The target is the Apple domain of human plasma kallikrein.

Target sequence: CHSKIYPGVDFGGEELNVTFVKGVNVCQETCTKMIRCQFFTYSLLPEDCKEEKCKCFLRLSMDGSPTRIAYGTQGSSGYSLRLC

Starting antibody Fv, with heavy (HC) and light (LC) chains each numbered sequentially: VH: EVQLVESGGGLVQPGGSLRLSCAASGFTIKDYSMNWVRQAPGKGLEWVGEIKIKTNKYTTHYAESVKGRFTISRDDSKNSLYLQMNSLKTEDTAVYYCARFNDWPIDDDDEDYQKMPWGQGTTVTVSS VL: DIVMTQTPLSLSVTPGQPASISCKSSQSKKNKDASLFLNWVLQKPGQSPQRLIYEASNRVSGVPDRFSGSGSGTDFTLKISRVEAEDVGVYYCMQHYHHLTFGQGTKLEIK

Here is the predicted structure of the unmutated complex.
């Protein structure tokens, strides 16, 4: 069970969907409800945000883990809560 | 009732082109990645490709056997999926199906989603 | 791509006897959700394919309870407790986690 939110981290993978949501916890909830989603990144880059909503990148990979992890980014990442 | 109806199949010579259509009803395709699957005579089922949704910029992926020759597109306002097939080969002879799969948990009361809509298919024959 | 491997590729069964079909996935065992995307599909002679089992073990409404699916991780099984004449056709396992990939098919015939 990986419930932690990782600030400043981008979890790379294949994109299933991108949606605008209000906050990283809503992004995590969205990934949890979308059964193919394994992990997510919630971007805080200005170009990714409108009216308190920012892009929630819903992602997967072949083994369920990020294929690349980038540090020092403007956003937060985490995992689906389905296994918690 | 959820339905997918394929059309546009026919007889075509090698090197020719054909455009297949898939009309969806009972759900809106705009929220789903959509797929084409085919079955050559006497053979198993083979995935042809997918097209993702608008928020994923309609990104497409294809099986290696059709890459560069086939193009998947969609018109969400018409609830329709398309397959443009160019440079057709005899090995492209098959029944072509469109398909949708769930990204959300299936409710045990939701018979239409349990059945995973799968049309009757449209037949493409590539022959001299 | 995720490769699905079925065994056996054909079965010849006396009516009333059981049948069992195995499906192995090349999906990583690290992916704990794999069973959510595992389906069994039947194509009866002259018909388009139809789903029998979704999420590895759930019967589609209207599918007889003599059909049961089981398994997790990379190993899945379809069992028919008593084969009937209407069960003839080709059975495919398939996954829809990443693209759509199908097993080779298992042809079921009546002896």
């Amino acid at each position: 069970c990986h419930s932690k939110i990782y600030p400043g981290v981008d979890f790379g993978g294949e994109e299933l969907n991108v949606t605008f949501v209000k906050g990283v916890n809503v992004c995590q909830e969205t990934c949890t409800k979308m059964i193919r989603c394994q992990f997510f990144t919630y971007s805080l880059l200005p170009e990714d945000c409108k009216e308190e909503k920012c892009k929630c990148f819903l992602r997967l990979s072949m083994d369920g883990s990020p294929t690349r992890i980038a540090y020092g980014t403007q956003g937060s990442s985490g995992y689906s809560l389905r296994l918690c | 009732e959820v339905q997918l109806v394929e059309s546009g199949g026919g007889l075509v010579q090698p090197g020719g082109s054909l455009r297949l259509s898939c009309a969806a009803s009972g759900f809106t395709i705009k929220d789903y990645s959509m797929n084409w699957v085919r079955q050559a005579p006497g053979k198993g089922l083979e995935w042809v490709g997918e097209i993702k949704i608008k928020t994923n910029k309609y990104t497409t992926h294809y099986a290696e056997s059709v890459k560069g020759r086939f193009t998947i597109s969609r018109d969400d306002s018409k609830n329709s999926l398309y397959l443009q097939m160019n440079s057709l080969k005899t090995e492209d002879t098959a029944v072509y199906y469109c398909a949708r799969f769930n990204d959300w948990p299936i409710d045990d009361d939701d018979e239409d989603y349990q059945k995973m809509p799968w049309g009757q298919g449209t037949t493409v024959t590539v022959s001299s | 791509d995720i490769v699905m491997t079925q065994t056996p590729l054909s079965l010849s069964v006396t009516p009333g006897q059981p049948a069992s079909i195995s499906c192995k996935s090349s999906q990583s065992k690290k992916n704990k959700d794999a069973s959510l995307f595992l389906n069994w599909v039947l194509q009866k002679p002259g018909q388009s394919p139809q789903r029998l089992i979704y999420e590895a073990s759930n019967r589609v409404s209207g599918v007889p309870d003599r059909f049961s699916g089981s398994g997790s991780g990379t190993d899945f099984t379809l069992k028919i407790s008593r084969v009937e004449a209407e069960d003839v056709g080709v059975y495919y396992c398939m996954q829809h986690y990443h693209h759509l990939t199908f097993g080779q098919g298992t042809k079921l015939e009546i002896k």

All structures and binding outcomes here are predictions from computed models, and none is measured.

Problem: What does LC p.Asn31Gln, in CDR-L1, do to binding?

Solution: Nothing notable; predicted binding holds steady. The mutation lengthens the side chain and keeps its amide. Neither version has a reliable placement on the target, so the starting design remains the best design so far, with no contacts to interpret.

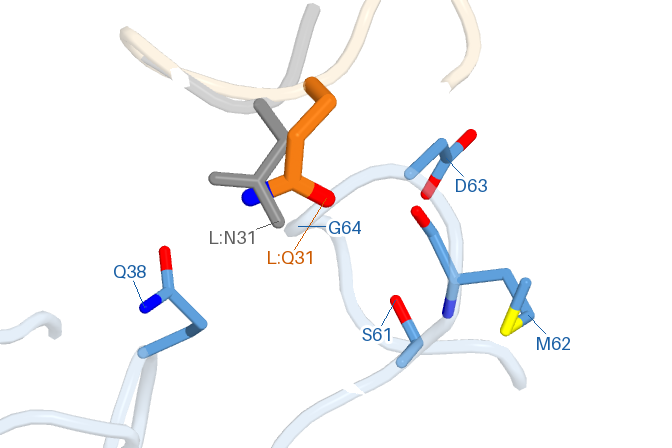
LC p.Asn31Gln, with the old side chain gray, the new one orange, and target Gln38 and Ser61 to Gly64 blue. These views use one predicted model apiece and draw its polar contacts as dashes; the discussion ignores those that don't recur across predictions.

Problem: Should I expect HC p.Ile53Pro, in CDR-H2, to leave binding intact, or change it?

Solution: Expect a change for the worse. Proline restricts the backbone and may distort the loop, but both poses are too uncertain to confirm this. Ile53 stays.

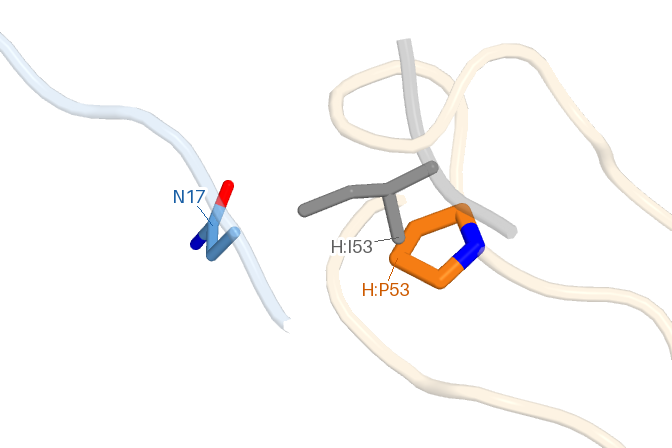
HC p.Ile53Pro beside target Asn17.

Problem: How would you characterise the binding outcome of LC p.Tyr97Phe, in CDR-L3?

Solution: Impaired binding is predicted, so Tyr97 stays. Phenylalanine lacks only the hydroxyl, which suggests that this group matters, although neither model is dependable enough to identify a partner.

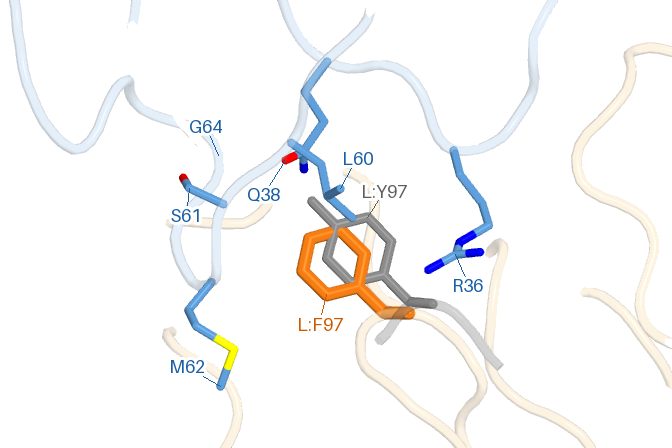
LC p.Tyr97Phe with target Arg36, Gln38, Leu60, Ser61 and Met62.

Problem: What effect does LC p.Gln27Leu, in CDR-L1, have on affinity?

Solution: No discernible effect is predicted. A polar side chain becomes hydrophobic, the binding geometry remains unsettled, and the mutation is dropped.

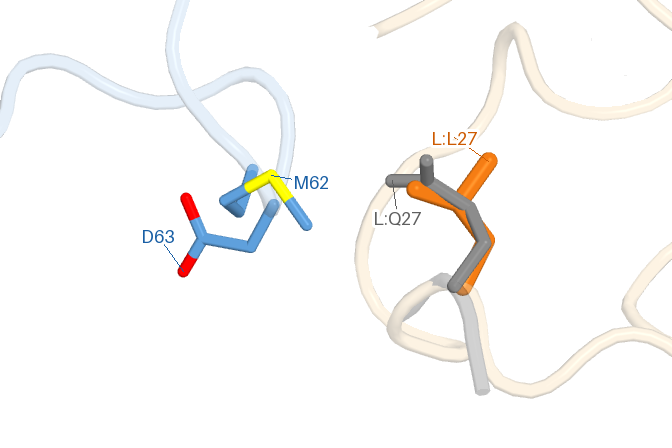
LC p.Gln27Leu near target Met62 and Asp63.

Problem: What does HC p.Trp104Leu, in CDR-H3, do to binding?

Solution: It weakens predicted binding. Leucine offers less packing surface than tryptophan, a possible cause that the uncertain poses cannot establish. Trp104 stays.

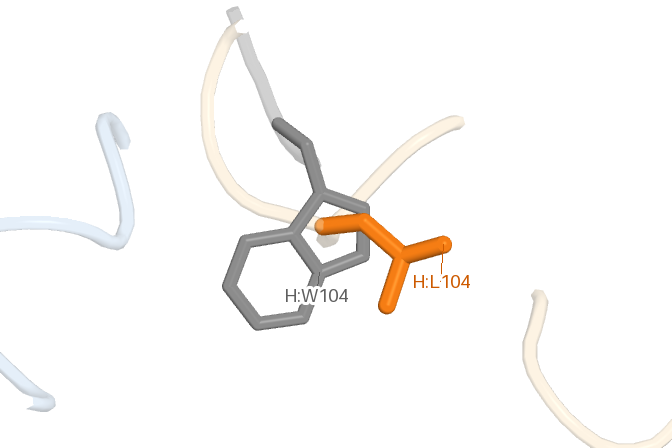
HC p.Trp104Leu, with the old binder overlaid on the new pose.

Problem: Should I expect HC p.Thr55Ser, in CDR-H2, to preserve binding, or change it?

Solution: The predicted change is for the worse. Serine keeps the hydroxyl but loses a methyl group that might aid packing or loop shape. No trustworthy contacts are available to check, and the starting design still leads.

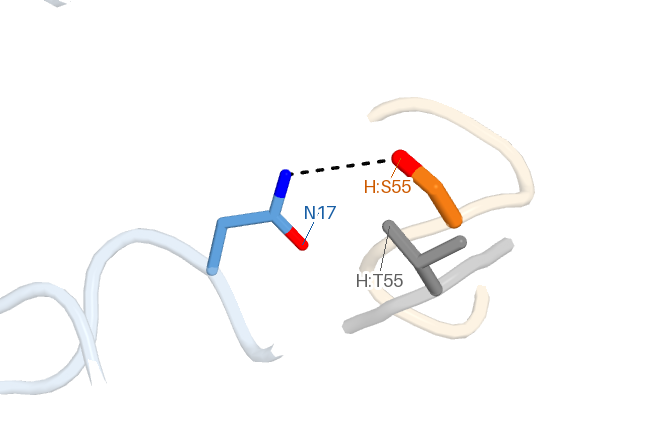
HC p.Thr55Ser near target Asn17, with the old binder overlaid on the new pose.

Problem: How would you characterise binding after LC p.Lys32Ile, in CDR-L1?

Solution: Greatly improved binding is predicted. The antibody, previously without a reliable placement, now adopts a defined pose with LC Ile32 against target loop residues Asp63 and Gly64. A compact, branched side chain plausibly fits the exposed backbone around glycine better than a long, charged one, despite the nearby aspartate. This mutant becomes the best design so far.

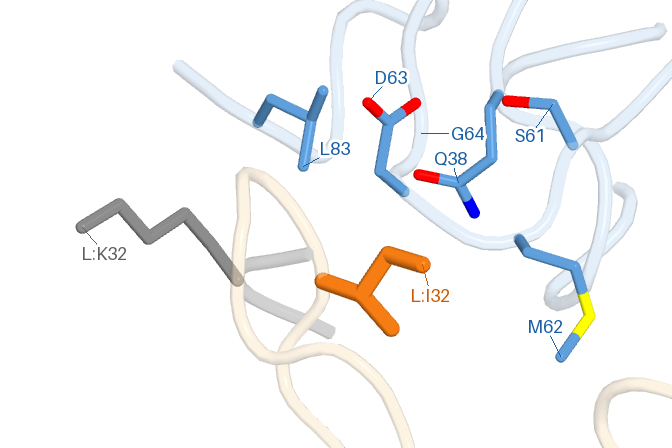
LC p.Lys32Ile with target Gln38, Ser61 to Gly64, and Leu83.

Problem: How does LC p.Phe37Tyr, in CDR-L1, affect affinity?

Solution: Predicted affinity increases. The ring still rests against target Ile35 and Arg36, while tyrosine adds hydrogen bonds to the target's Ile35 backbone and Gln38. LC Glu55 also gains contact with target Ile35. The hydroxyl appears to satisfy polar partners without sacrificing packing, and the mutation is carried forward with LC Ile32.

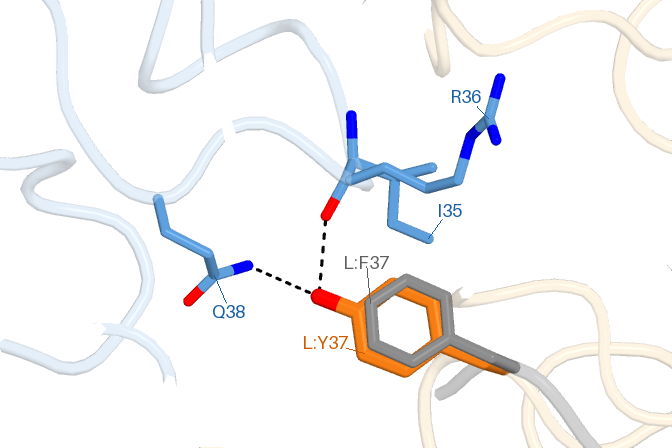
LC p.Phe37Tyr with target Ile35, Arg36 and Gln38.

Problem: What does HC p.Ser33Tyr, in CDR-H1, do to binding?

Solution: Modelled binding holds steady. Serine has no consistent target contact, whereas tyrosine meets target Leu16 and Arg36 and hydrogen-bonds to the Leu16 backbone. HC Asp103 also gains a hydrogen bond to the target's Arg36 backbone. However, HC Trp104 loses contact with target Lys33, and HC Pro105 with target Ile35. Gains and losses may cancel, and Ser33 stays.

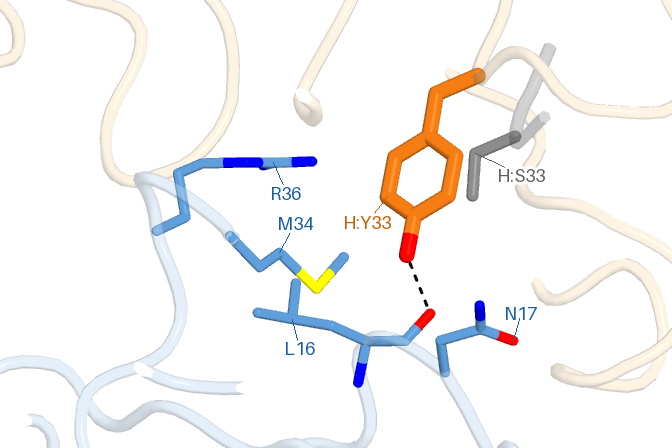
HC p.Ser33Tyr with target Leu16, Asn17, Met34 and Arg36.

Problem: Should I expect LC p.His98Val, in CDR-L3, to leave binding intact, or alter it?

Solution: Expect weaker binding. Both residues lie against target Met62, but valine gives up histidine's hydrogen bond to target Glu14. The mutant gains other contacts, including a hydrogen bond from the valine backbone to target Arg36, and HC Glu50 no longer sits near the like-charged target Glu14. These apparently fail to make up for the histidine, which is kept.

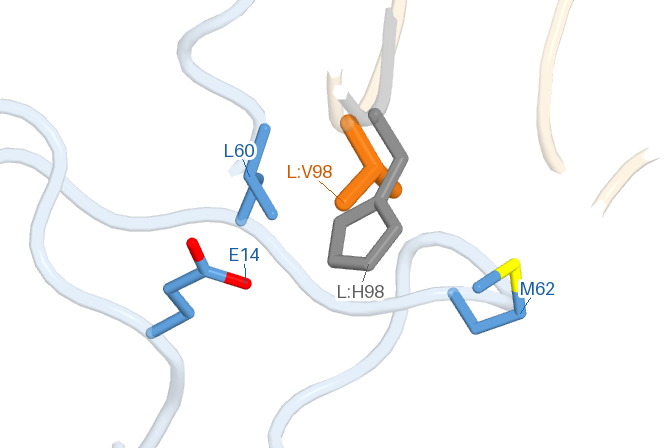
LC p.His98Val with target Glu14, Leu60 and Met62.

Problem: How would you characterise the outcome of LC p.Tyr97Glu, in CDR-L3?

Solution: Severely impaired binding is predicted. In the best design so far, tyrosine lies against target Gln38 and Leu60 and hydrogen-bonds to the target's Ser61 backbone. With glutamate, the antibody can no longer be placed reliably. Losing the ring and putting a charge beside leucine probably both hurt, and Tyr97 stays.

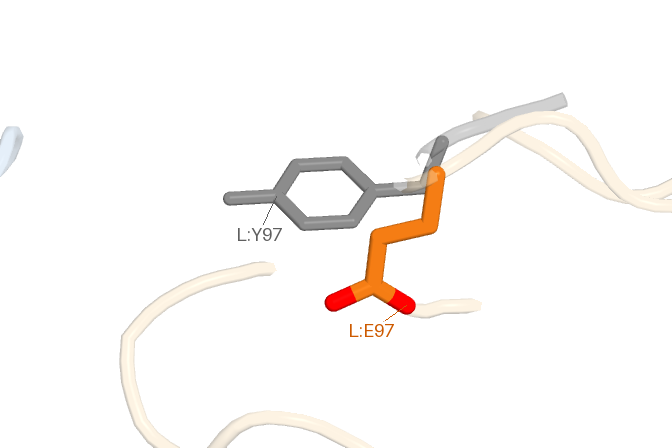
LC p.Tyr97Glu, with the old binder overlaid on the new pose.

Problem: What effect does HC p.Asn56Val, in CDR-H2, have on affinity?

Solution: Computed affinity increases. Asparagine hydrogen-bonds to the backbone of target Glu15 and touches target Asn17. Valine gives up that bond but fits along the target strand from Glu15 through Leu16 to Asn17. Broader packing seems worth more here than the polar contact. This mutant becomes the best design so far.

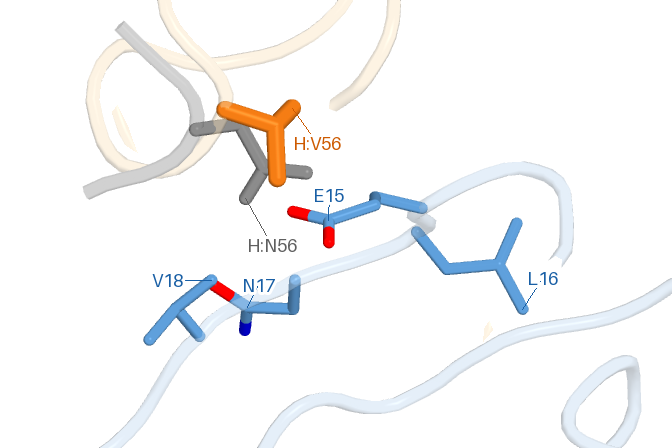
HC p.Asn56Val beside target Glu15 to Val18.

Problem: What does LC p.Asn31His, in CDR-L1, do to binding?

Solution: Nothing notable is predicted. Asparagine hydrogen-bonds to the target's Asp63 backbone and Ser65, while histidine only grazes that region. LC Lys29 loses contact with target Asp63, but LC Ile2 and Gln27 settle against target Met62, perhaps compensating. Asn31 stays.

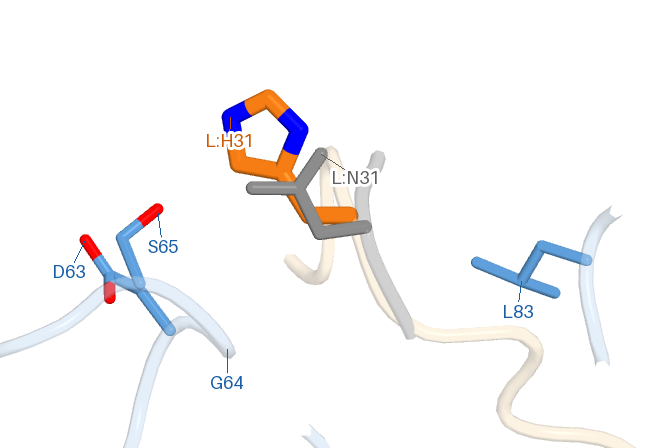
LC p.Asn31His with target Asp63, Gly64, Ser65 and Leu83.

Problem: Should I expect LC p.Asn31Tyr to leave binding intact, or change it?

Solution: Expect it to stay intact. Tyrosine trades asparagine's hydrogen bonds for packing against target Gly64 and Ser65. Among other shifts, LC Ile2 reaches target Met62 while LC Leu36 leaves target Arg82. Like glutamine and histidine, this result suggests a tolerant position. The mutation is not kept.

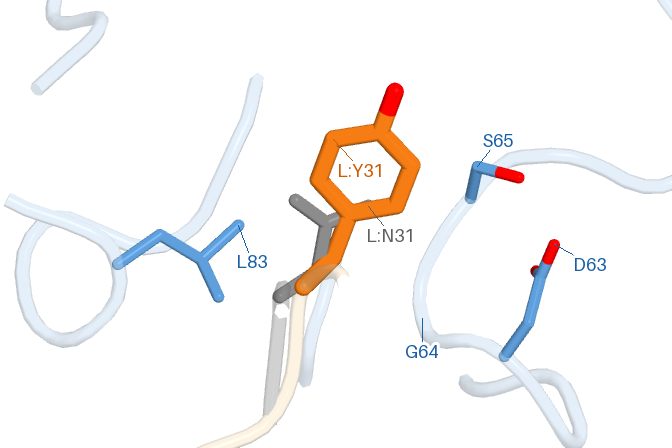
LC p.Asn31Tyr with target Asp63, Gly64, Ser65 and Leu83.

Problem: How would you characterise binding after LC p.Tyr97Gln, in CDR-L3?

Solution: Predicted binding is impaired. Glutamine makes hydrogen bonds with target Gln38 and Met62, but loses tyrosine's packing across target Gln38 and Leu60 to Met62, and its bond to the Ser61 backbone. LC Tyr37 also loses packing, although HC Glu50 gains a salt bridge to target Arg36. The phenylalanine, glutamate and glutamine mutants together suggest that both ring and hydroxyl matter. Tyr97 stays.

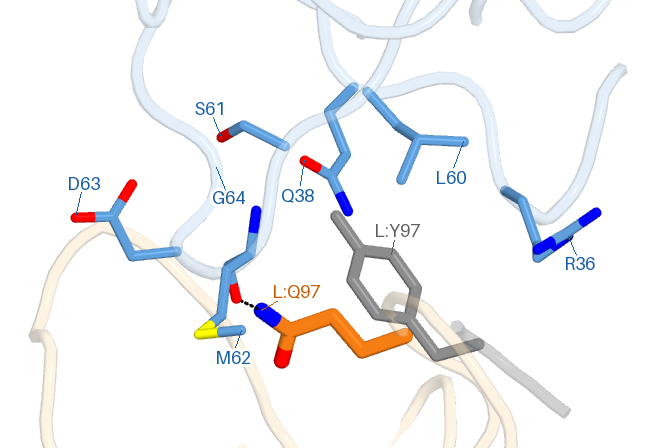
LC p.Tyr97Gln with target Arg36, Gln38 and Leu60 to Gly64.

Problem: How does HC p.Lys52Asn, in CDR-H2, affect affinity?

Solution: Predicted affinity is essentially unchanged. Lysine's salt bridge to target Glu14 disappears, and asparagine only brushes target Glu15 and Leu16. New contacts of HC Ile106 with target Lys33 and LC Ile2 with target Met62 may compensate, or the bridge may contribute little. Lys52 stays.

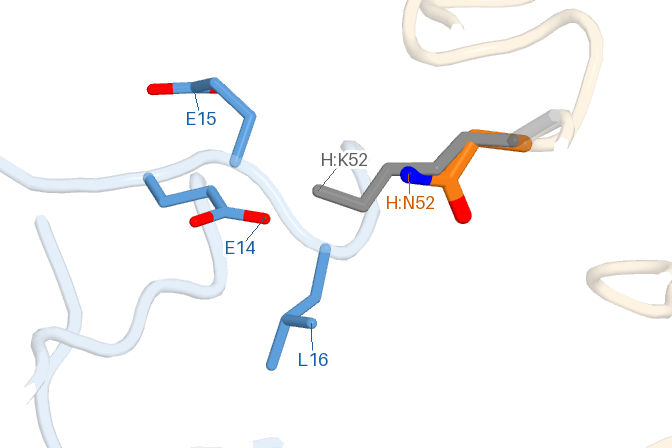
HC p.Lys52Asn with target Glu14, Glu15 and Leu16.

The best design overall combines LC p.Lys32Ile, LC p.Phe37Tyr and HC p.Asn56Val. It has a confidently modelled interface and is predicted to bind far better than the starting design.

Its sequence: VH: EVQLVESGGGLVQPGGSLRLSCAASGFTIKDYSMNWVRQAPGKGLEWVGEIKIKTVKYTTHYAESVKGRFTISRDDSKNSLYLQMNSLKTEDTAVYYCARFNDWPIDDDDEDYQKMPWGQGTTVTVSS VL: DIVMTQTPLSLSVTPGQPASISCKSSQSKKNIDASLYLNWVLQKPGQSPQRLIYEASNRVSGVPDRFSGSGSGTDFTLKISRVEAEDVGVYYCMQHYHHLTFGQGTKLEIK

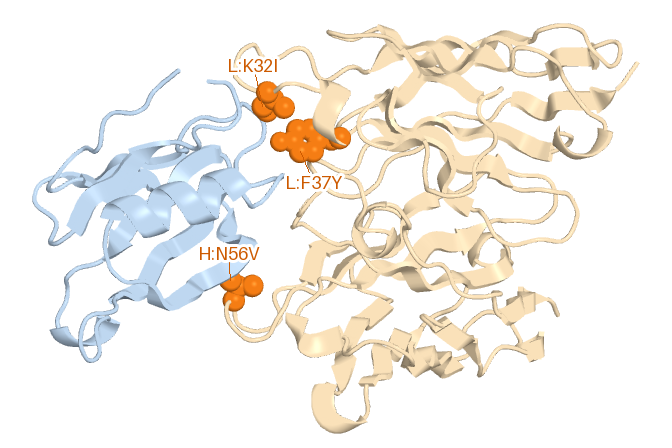
The final complex, with the target pale blue, the antibody pale orange, and side chains that differ from the start as orange spheres.

Against this target, the predictions favor compact hydrophobic side chains at LC 32 and HC 56: isoleucine against the target's Asp63 and Gly64 loop, and valine along its Glu15 to Asn17 strand. They favor tyrosine at LC 37 and LC 97, combining ring packing with hydrogen bonds to the target backbone at Ile35 and Ser61 respectively, and histidine at LC 98 as a partner for target Glu14. In the final model, HC Trp104 covers target Thr30, Lys33 and Met34, while HC Thr55 hydrogen-bonds to target Asn17 and touches Val18. HC Asp103 forms a salt bridge with target Arg36, though no mutant tests its worth.

The predictions argue against replacing LC Tyr97, especially with glutamate, against proline at HC 53, and against trimming HC Trp104, HC Thr55 or LC His98. LC 31 tolerates varied side chains, and the substitutions tried at LC 27, HC 33 and HC 52 make little difference. An added contact is no guarantee of better predicted binding, so weigh it against what the rest of the interface gives up.